The target is the STAS domain-containing protein of Wolinella succinogenes: MFVFIPSKTKGKKVMEIELTRRGSDVLAEISGVIKGNVDSEKFKKAIDECGEITRLEIIIKESFSITSTIIGYLNKKSAIKKVRVLLSIRDKRLYDLLDELNLLESFNVTLIQ

The starting binder is a nanobody, numbered sequentially along its chain: EVQLVESGGGLVQTGGSLRLSCTASGSLSAFYQMGWYRQVPGTQYELVAGISDDGVRFYEDSVKGRFTISRDNAKNTLYLQMNSLKPEDTGMYYCAGIFKGTNKKSWGQGTQVTVSS

The two are predicted to dock like this:
């Protein structure tokens, strides 16, 4: 008989967000793995609570994935709210995924160390 | 109603450290967001650092890397660790929380931080 394992998130892989604000410029540093809908809603809430933003820089420190929900949110910020989005990625697999999706120019994506 | 009381302010030399505490009369889980605001006389209030109930941290750029916000839910206490203090950090520091559901703010009465040259 198989024992059901709780769906609790494992420790070090939980997505965490740290925001830094200078006027209407916001830097979001994301650690951990971006996995699912809970992470997507946490990100959207955090950015929405910053109020008016003209420039949003996002550093994804270790995640090899991103949700379509976050991508769609960033597209709306850029296209509708006219926010300048800049995305810095450390994991090459995620960078290559964004390249495959033709998002490198849209989000001013940079691969970083 | 949850009341907030700040402590830990004082006079410190440039480069020094202080730790501010904000003790709540009830559970911190009543707030979806808490933070530290400061006011230099003759200026508007500035949100210096914040923390959400899901652990998202926020900093004003001028304090990033020097200040650390944290909380201890068991002690119903919010902290601001302030390192590498500068004269421009001088001001009255207020703890504030935003209540879940109502979005009303609760403010403390403030604690003075003075950084001398």
């Amino acid at each position: 008989m198989f024992v059901f394992i709780p769906s609790k998130t494992k420790g070090k892989k939980v997505m965490e967000i740290e925001l830094t604000r200078r006027g209407s410029d916001v830097l979001a540093e994301i650690s951990g793995v971006i996995k699912g809908n809970v992470d997507s809603e946490k990100f959207k809430k955090a950015i929405d609570e910053c109020g008016e933003i003209t420039r949003l820089e996002i550093i994804i420190k270790e995640s090899f994935s991103i949700t379509s929900t976050i991508i769609g949110y960033l597209n709306k910020k850029s296209a509708i709210k006219k926010v300048r989005v800049l995305l810095s990625i450390r994991d090459k697999r995620l960078y290559d995924l964004l390249d495959e999706l033709n998002l490198l120019e849209s989000f001013n994506v940079t691969l970083i160390q | 109603e949850v009341q907030l009381v700040e402590s830990g302010g004082g006079l410190v030399q440039t480069g020094g450290s202080l730790r501010l505490s904000c003790t709540a009369s009830g559970s911190l889980s009543a707030f979806y967001q808490m933070g530290w605001y400061r006011q230099v006389p003759g200026t508007q209030y500035e949100l210096v650092a914040g923390i959400s109930d899901d652990g998202v941290r926020f900093y004003e750029d001028s304090v990033k890397g020097r200040f650390t916000i944290s909380r201890d839910n068991a002690k119903n206490t919010l902290y601001l660790q302030m390192n590498s203090l500068k004269p421009e950090d001088t001001g009255m520091y207020y703890c504030a929380g935003i209540f879940k559901g109502t979005n009303k703010k609760s403010w403390g009465q403030g604690t003075q931080v003075t950084v001398s040259s």

All structures and binding effects described here are computed predictions, and none has been measured in an experiment.

The first candidate changes the binder's Tyr32 to Leu in CDR1, with Asp54 to Gly and Tyr59 to Trp in CDR2. Tyr32 grazes target Lys45 and Glu49, and Asp54 rests against target Lys42, making a backbone hydrogen bond. Tyr59 lies against target Glu18 and pairs its backbone with Leu19 and Arg21. Edited this way, the binder is predicted to bind far less strongly. No reliable bound structure emerges, and the loss cannot be assigned to one mutation.

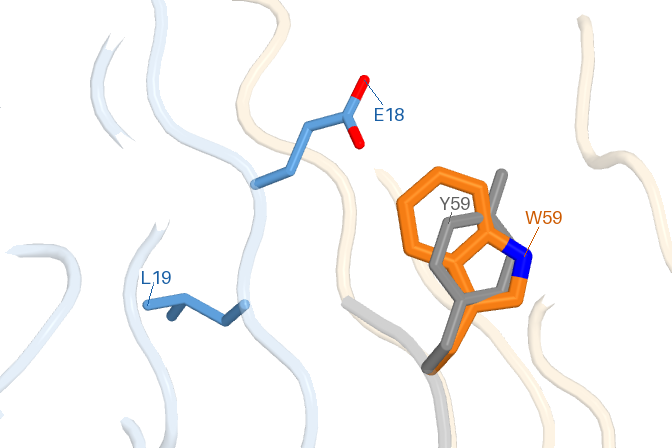
Tyr59 to Trp beside target Glu18 and Leu19, with the old side chain gray, the new one orange and target residues blue. These views use one predicted model apiece and draw its polar contacts as dashes; the description keeps to bonds found in a majority of the models.

The next candidate combines Asp54 to Ala with Val56 to Lys. Asp54 meets target Lys42, while Val56 nestles among target Ile17, Leu19, Lys42 and Ala46. The modelled interaction loses much of its strength against the parent sequence, still the starting design. Its placement is uncertain. Removing an acid and adding a base near Lys42, at a largely nonpolar patch, is plausibly a poor match.

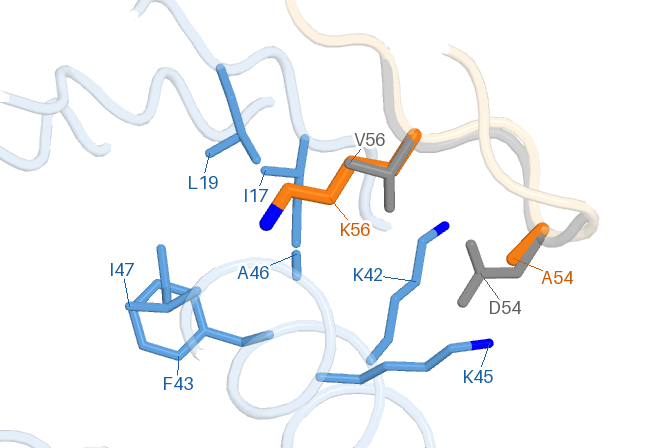
Asp54 to Ala and Val56 to Lys, overlaid on the parent pose near target Ile17, Leu19, Lys42 and Ala46.

Arg57 to Ile and Phe58 to Leu alter the middle of the CDR2 stretch that runs along a target strand. Arg57 pairs its backbone with target Ile17 and Leu19 and forms a salt bridge with Glu18, and Phe58 covers target Leu19 and Arg21. For this pair, predicted binding is much lower. The complex is not dependably modelled. Ile can still make backbone hydrogen bonds, so the lost charge or an altered side-chain fit is a likelier cause.

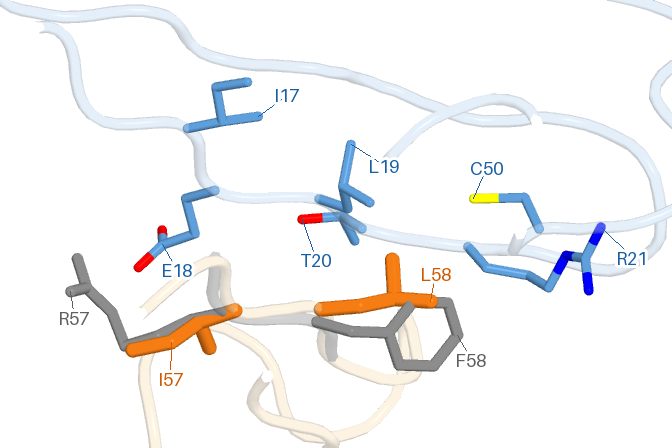
Arg57 to Ile and Phe58 to Leu, overlaid on the parent pose near target Ile17, Glu18, Leu19 and Arg21.

Another candidate makes Tyr32 to Phe and Asp54 to Ser, changing residues that respectively brush target Lys45 and Glu49 and touch target Lys42. With these mutations present, modelled binding appears greatly diminished. No convincing docking remains. Losing an acid near the target's lysines may contribute, but the contacts do not account for so large an effect.

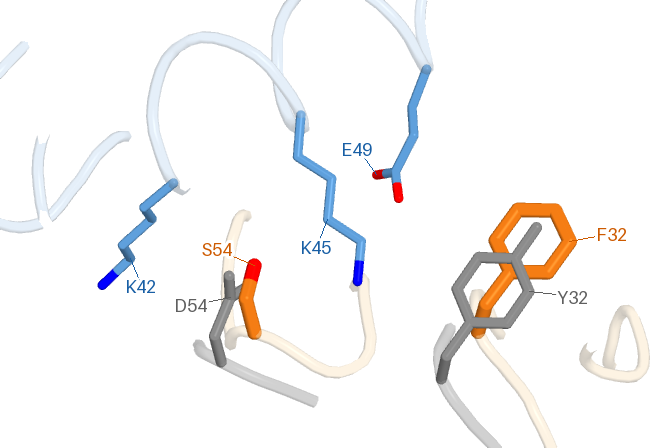
Tyr32 to Phe and Asp54 to Ser near target Lys42, Lys45 and Glu49.

Ser52 to Leu, Val56 to Thr and Phe58 to Ile all fall in CDR2. Ser52 has no lasting contact, Val56 sits at the target patch around Ile17 and Leu19, and Phe58 lies over target Leu19 and Arg21. Assessed for binding, the variant is predicted to hold the target more strongly than the parent sequence, which it replaces. Leu52 now reaches target Lys45 and Glu49. Thr56 keeps Ile17 and Leu19 but gives up Lys42 and Ala46, and Ile58 retains the partners of Phe58. Leucine may add packing against the helix while the β-branched Thr and Ile suit a strand, though their shares cannot be separated.

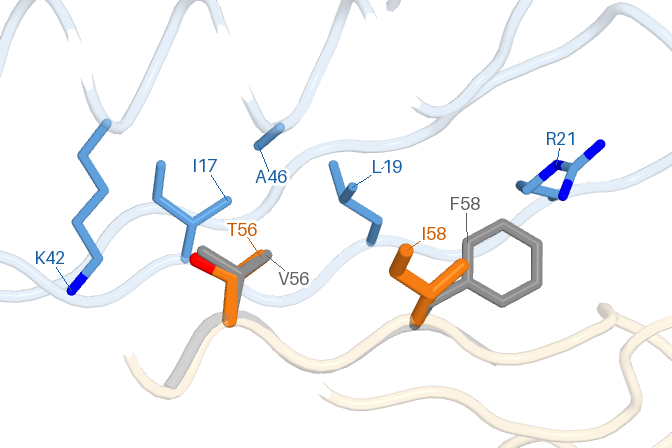
Val56 to Thr and Phe58 to Ile beside target Ile17, Leu19, Arg21, Lys42 and Ala46.

On this parent come Gln33 to His, Asp53 to Tyr and Arg57 to Val. Gln33 lightly touches target Glu49, Asp53 forms a salt bridge with target Lys45, and Arg57 pairs its backbone with target Leu19. There is reason to expect that these mutations make binding much weaker. The binder finds no well-defined position, perhaps partly because tyrosine cannot replace the charge pairing with Lys45.

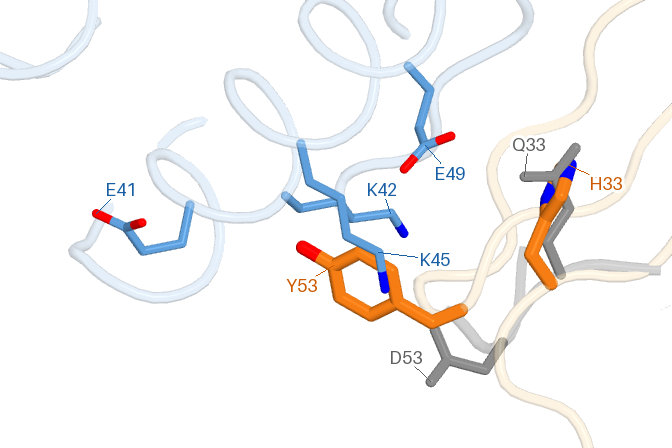
Gln33 to His and Asp53 to Tyr, overlaid on the parent pose near target Lys42, Lys45 and Glu49.

Asp53 to Gln and Arg57 to Ser put neutral polar side chains at the salt bridge to target Lys45 and the backbone pairing with target Leu19. A binder so edited is expected to bind far less strongly. Again the bound arrangement is unresolved. Polarity alone seems not to stand in for charge at one or both positions.

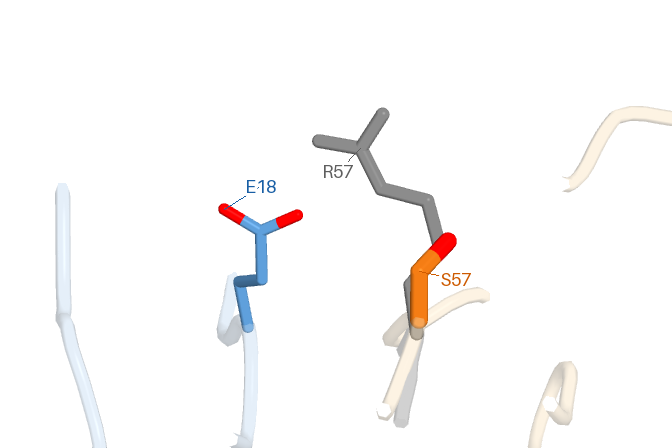
Arg57 to Ser, overlaid on the parent pose beside target Glu18.

Leu52 to Ile and Asp53 to Pro change neighbors that face the target helix, Leu52 against Lys45 and Glu49 and Asp53 paired with Lys45. The computed interaction loses a great deal of strength against the parent sequence. No trustworthy complex results. Proline removes the acid and constrains the backbone, either of which could disturb the loop.

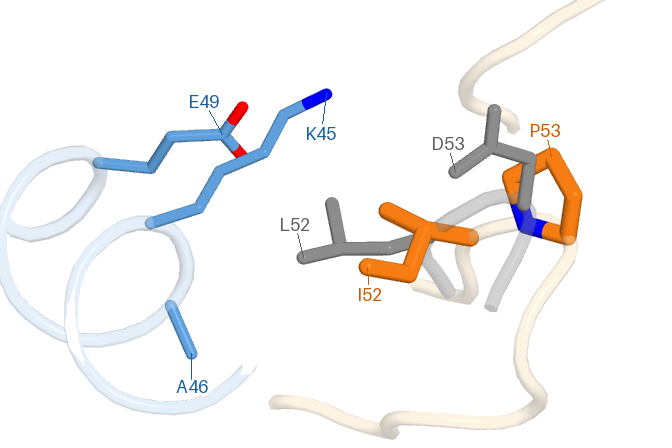
Leu52 to Ile and Asp53 to Pro near target Lys45, Ala46 and Glu49.

Leu52 to Ile is next paired with Ile58 to Val. Leu52 contacts target Lys45 and Glu49, and Ile58 contacts target Leu19 and Arg21. For these mutations, predicted binding is far lower. Ile52 keeps Lys45 but loses Glu49, while the smaller Val58 keeps the same partners. Earlier branching at 52 and a missing carbon at 58 may loosen the fit, suggesting that shape matters as well as hydrophobicity.

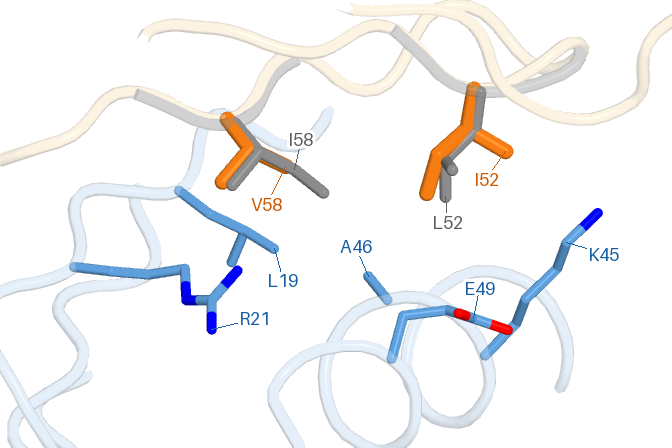
Leu52 to Ile and Ile58 to Val beside target Leu19, Arg21, Lys45 and Glu49.

Tyr32 to Glu in CDR1 comes with Ile98 to Arg in CDR3. Tyr32 only skims target Glu49, and Ile98 makes no persistent contact. In their presence, predicted binding appears enhanced, and this candidate becomes the parent sequence. Glu32 lies against target Lys45 and forms a salt bridge with it, while Arg98 forms one with target Glu49. These opposite charges sit a helical turn apart, and giving each a complementary partner probably explains the gain.

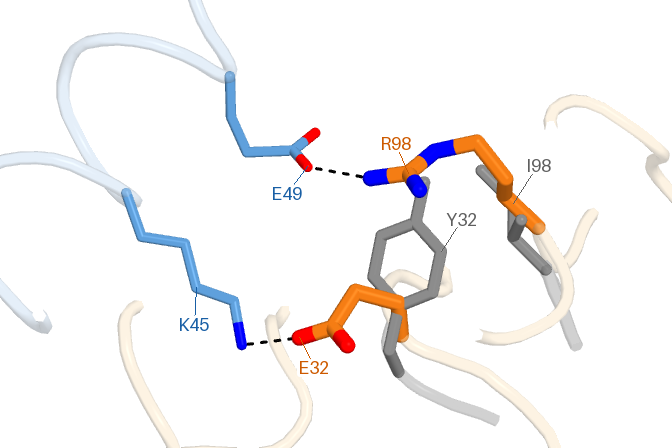
Tyr32 to Glu and Ile98 to Arg facing target Lys45 and Glu49.

A further candidate makes Glu32 to Tyr, Arg57 to Gln and Tyr59 to Ile. Glu32 pairs with target Lys45. Arg57, here salt-bridged to target Glu18, and Tyr59, which leans on it, both bond to the target strand through their backbones. When its binding is modelled, the variant binds far less strongly than the parent sequence. It has no credible bound geometry, and removing charged partners from both helix and strand is a plausible cause.

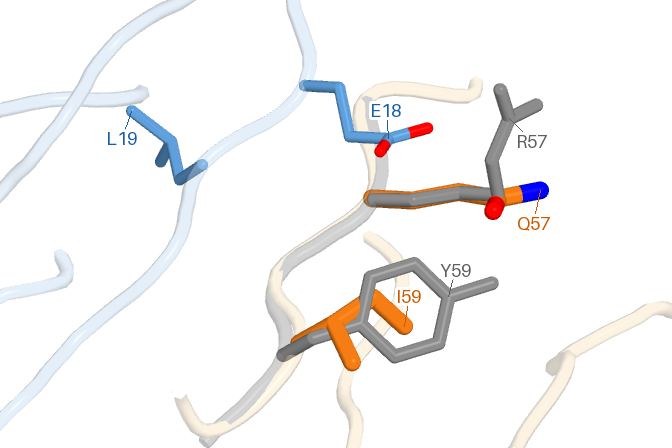
Arg57 to Gln and Tyr59 to Ile, overlaid on the parent pose near target Glu18 and Leu19.

Asp54 to Leu and Arg57 to Leu replace the residue resting on target Lys42 and the one that engages target Glu18 and Leu19. The calculations give reason to expect much weaker binding. They settle on no clear placement. Nonpolar side chains may be poorly suited to sites beside the charged Lys42 and Glu18.

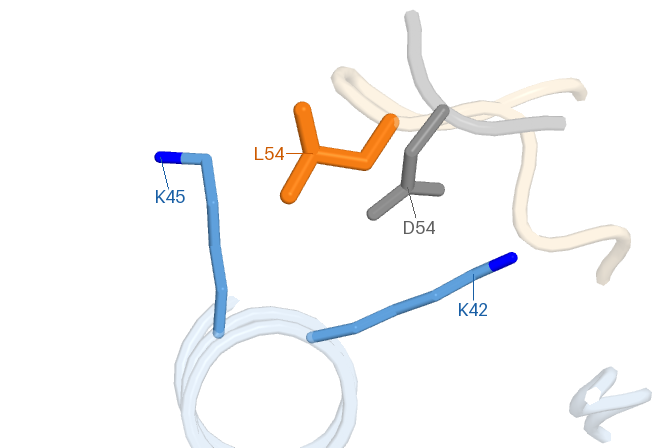
Asp54 to Leu near target Lys42 and Lys45.

Leu52 to Tyr, Thr56 to Arg and Ile58 to Tyr enlarge the residues that touch, in turn, target Lys45 and Glu49, Ile17 and Leu19, and Leu19 and Arg21. With these edits, the binder is predicted to bind much less strongly. The docking is unreliable. The combined bulk may crowd the space between strand and helix, and Arg56, like Lys56 earlier, brings positive charge near target Lys42.

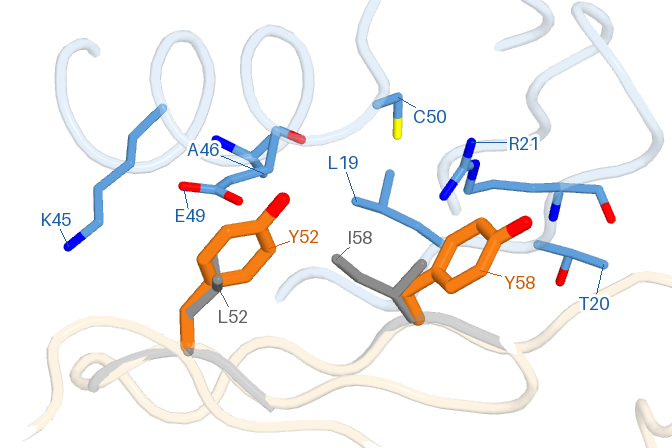
Leu52 to Tyr and Ile58 to Tyr, overlaid on the parent pose near target Leu19, Arg21, Lys45 and Glu49.

Arg57 to Asn and Tyr59 to Trp change the side chains that meet target Glu18, on residues whose backbones pair with the target strand. The predicted interaction falls far below the strength of the parent sequence. No secure binding mode is found. Asn cannot make the salt bridge, and the larger Trp ring may fit less well.

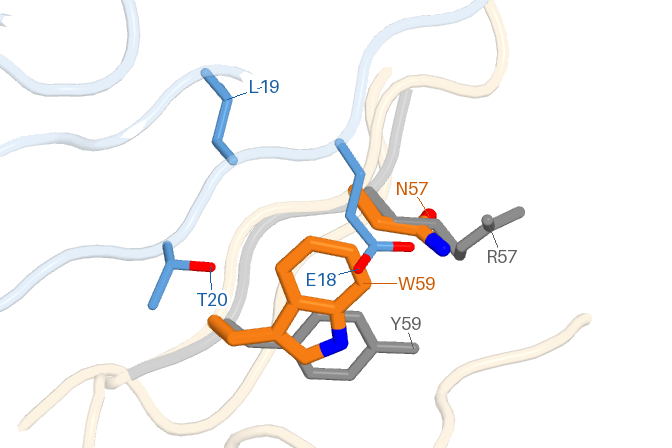
Arg57 to Asn and Tyr59 to Trp, overlaid on the parent pose near target Glu18, Leu19 and Thr20.

Ala30 to Ile and Gln33 to Leu lie in CDR1, where Ala30 has no regular target contact and Gln33 just reaches target Glu49. For this pair, predicted binding is higher, and both mutations pass into the parent sequence. Ile30 stays off the target and Leu33 remains marginal at Glu49, while the binder's Asp54 gains a backbone hydrogen bond with target Lys42. Direct contacts do not explain the improvement, which may come from a change in loop conformation.

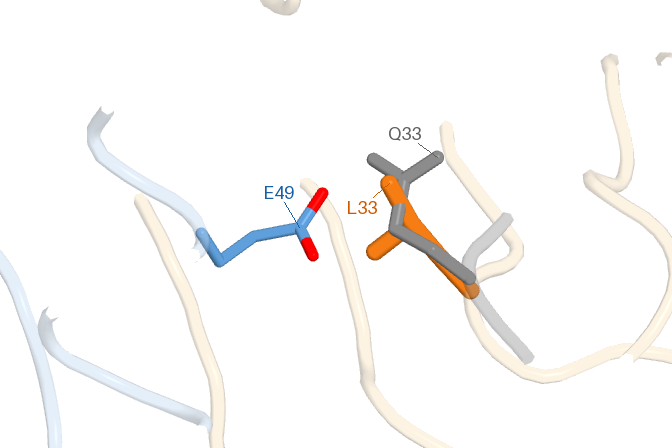
Gln33 to Leu beside target Glu49.

Asp54 to Gly is combined with Thr56 to Gln. Asp54 now touches and hydrogen-bonds to target Lys42 and forms a salt bridge with Lys45, while Thr56 contacts target Ile17 and Leu19. With these mutations, modelled binding appears essentially unaffected, and the parent sequence is kept. Gly54 hardly meets Lys42. Gln56 leaves Leu19 but touches Ile17, Lys42 and Ala46 and hydrogen-bonds to the Lys42 backbone, and the binder's Leu52 gains contact with target Lys45 and Ala46. These additions may offset the lost aspartate, which is evidently dispensable in this setting.

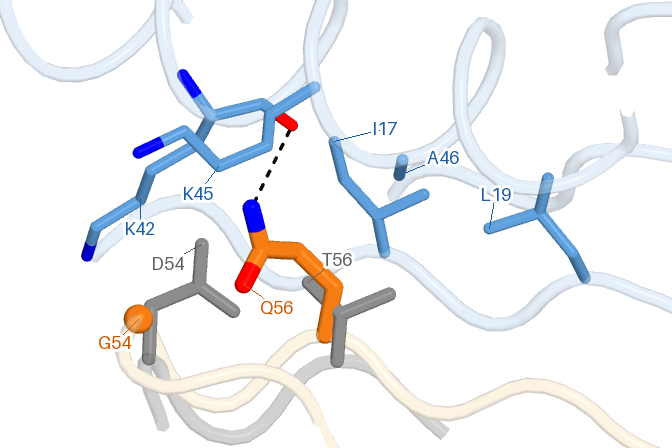
Asp54 to Gly and Thr56 to Gln near target Ile17, Leu19, Lys42, Lys45 and Ala46.

The best design carries Ala30 to Ile, Tyr32 to Glu, Gln33 to Leu, Ser52 to Leu, Val56 to Thr, Phe58 to Ile and Ile98 to Arg. It has a confidently modelled interface and is predicted to bind far more strongly than the starting nanobody.

Its sequence is: EVQLVESGGGLVQTGGSLRLSCTASGSLSIFELMGWYRQVPGTQYELVAGILDDGTRIYEDSVKGRFTISRDNAKNTLYLQMNSLKPEDTGMYYCAGRFKGTNKKSWGQGTQVTVSS

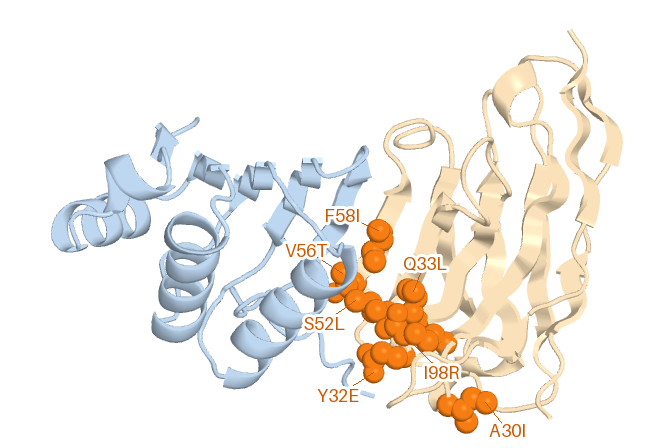
The whole final complex, with the target pale blue, the binder pale orange and side chains that differ from the start as orange spheres.

Against this target, the predictions favor a binder that extends a target strand and complements the charges on the adjacent helix. The backbones of binder Arg57, Tyr59 and Asp61 pair with target Ile17, Leu19 and Arg21. Framework residues Asp61 and Lys64, never varied, add salt bridges to target Arg22 and Glu29. At the helix, the favored arrangement has acids at binder positions 32 and 54 for target Lys45, and arginine at 98 for target Glu49. Between strand and helix, it has moderately sized side chains: Leu at 52, Ile at 58, and an uncharged residue at 56, either Thr or, together with Gly54, Gln. The nonpolar pair Ile30 and Leu33 seems to help indirectly.

The predictions argue against positive charge at binder position 56, combined bulk at 52, 56 and 58, and the pairing of Ile52 with Val58. They also favor keeping Asp53, Arg57 and Tyr59, since every candidate that replaces any of them fares far worse, although each such replacement comes with other mutations.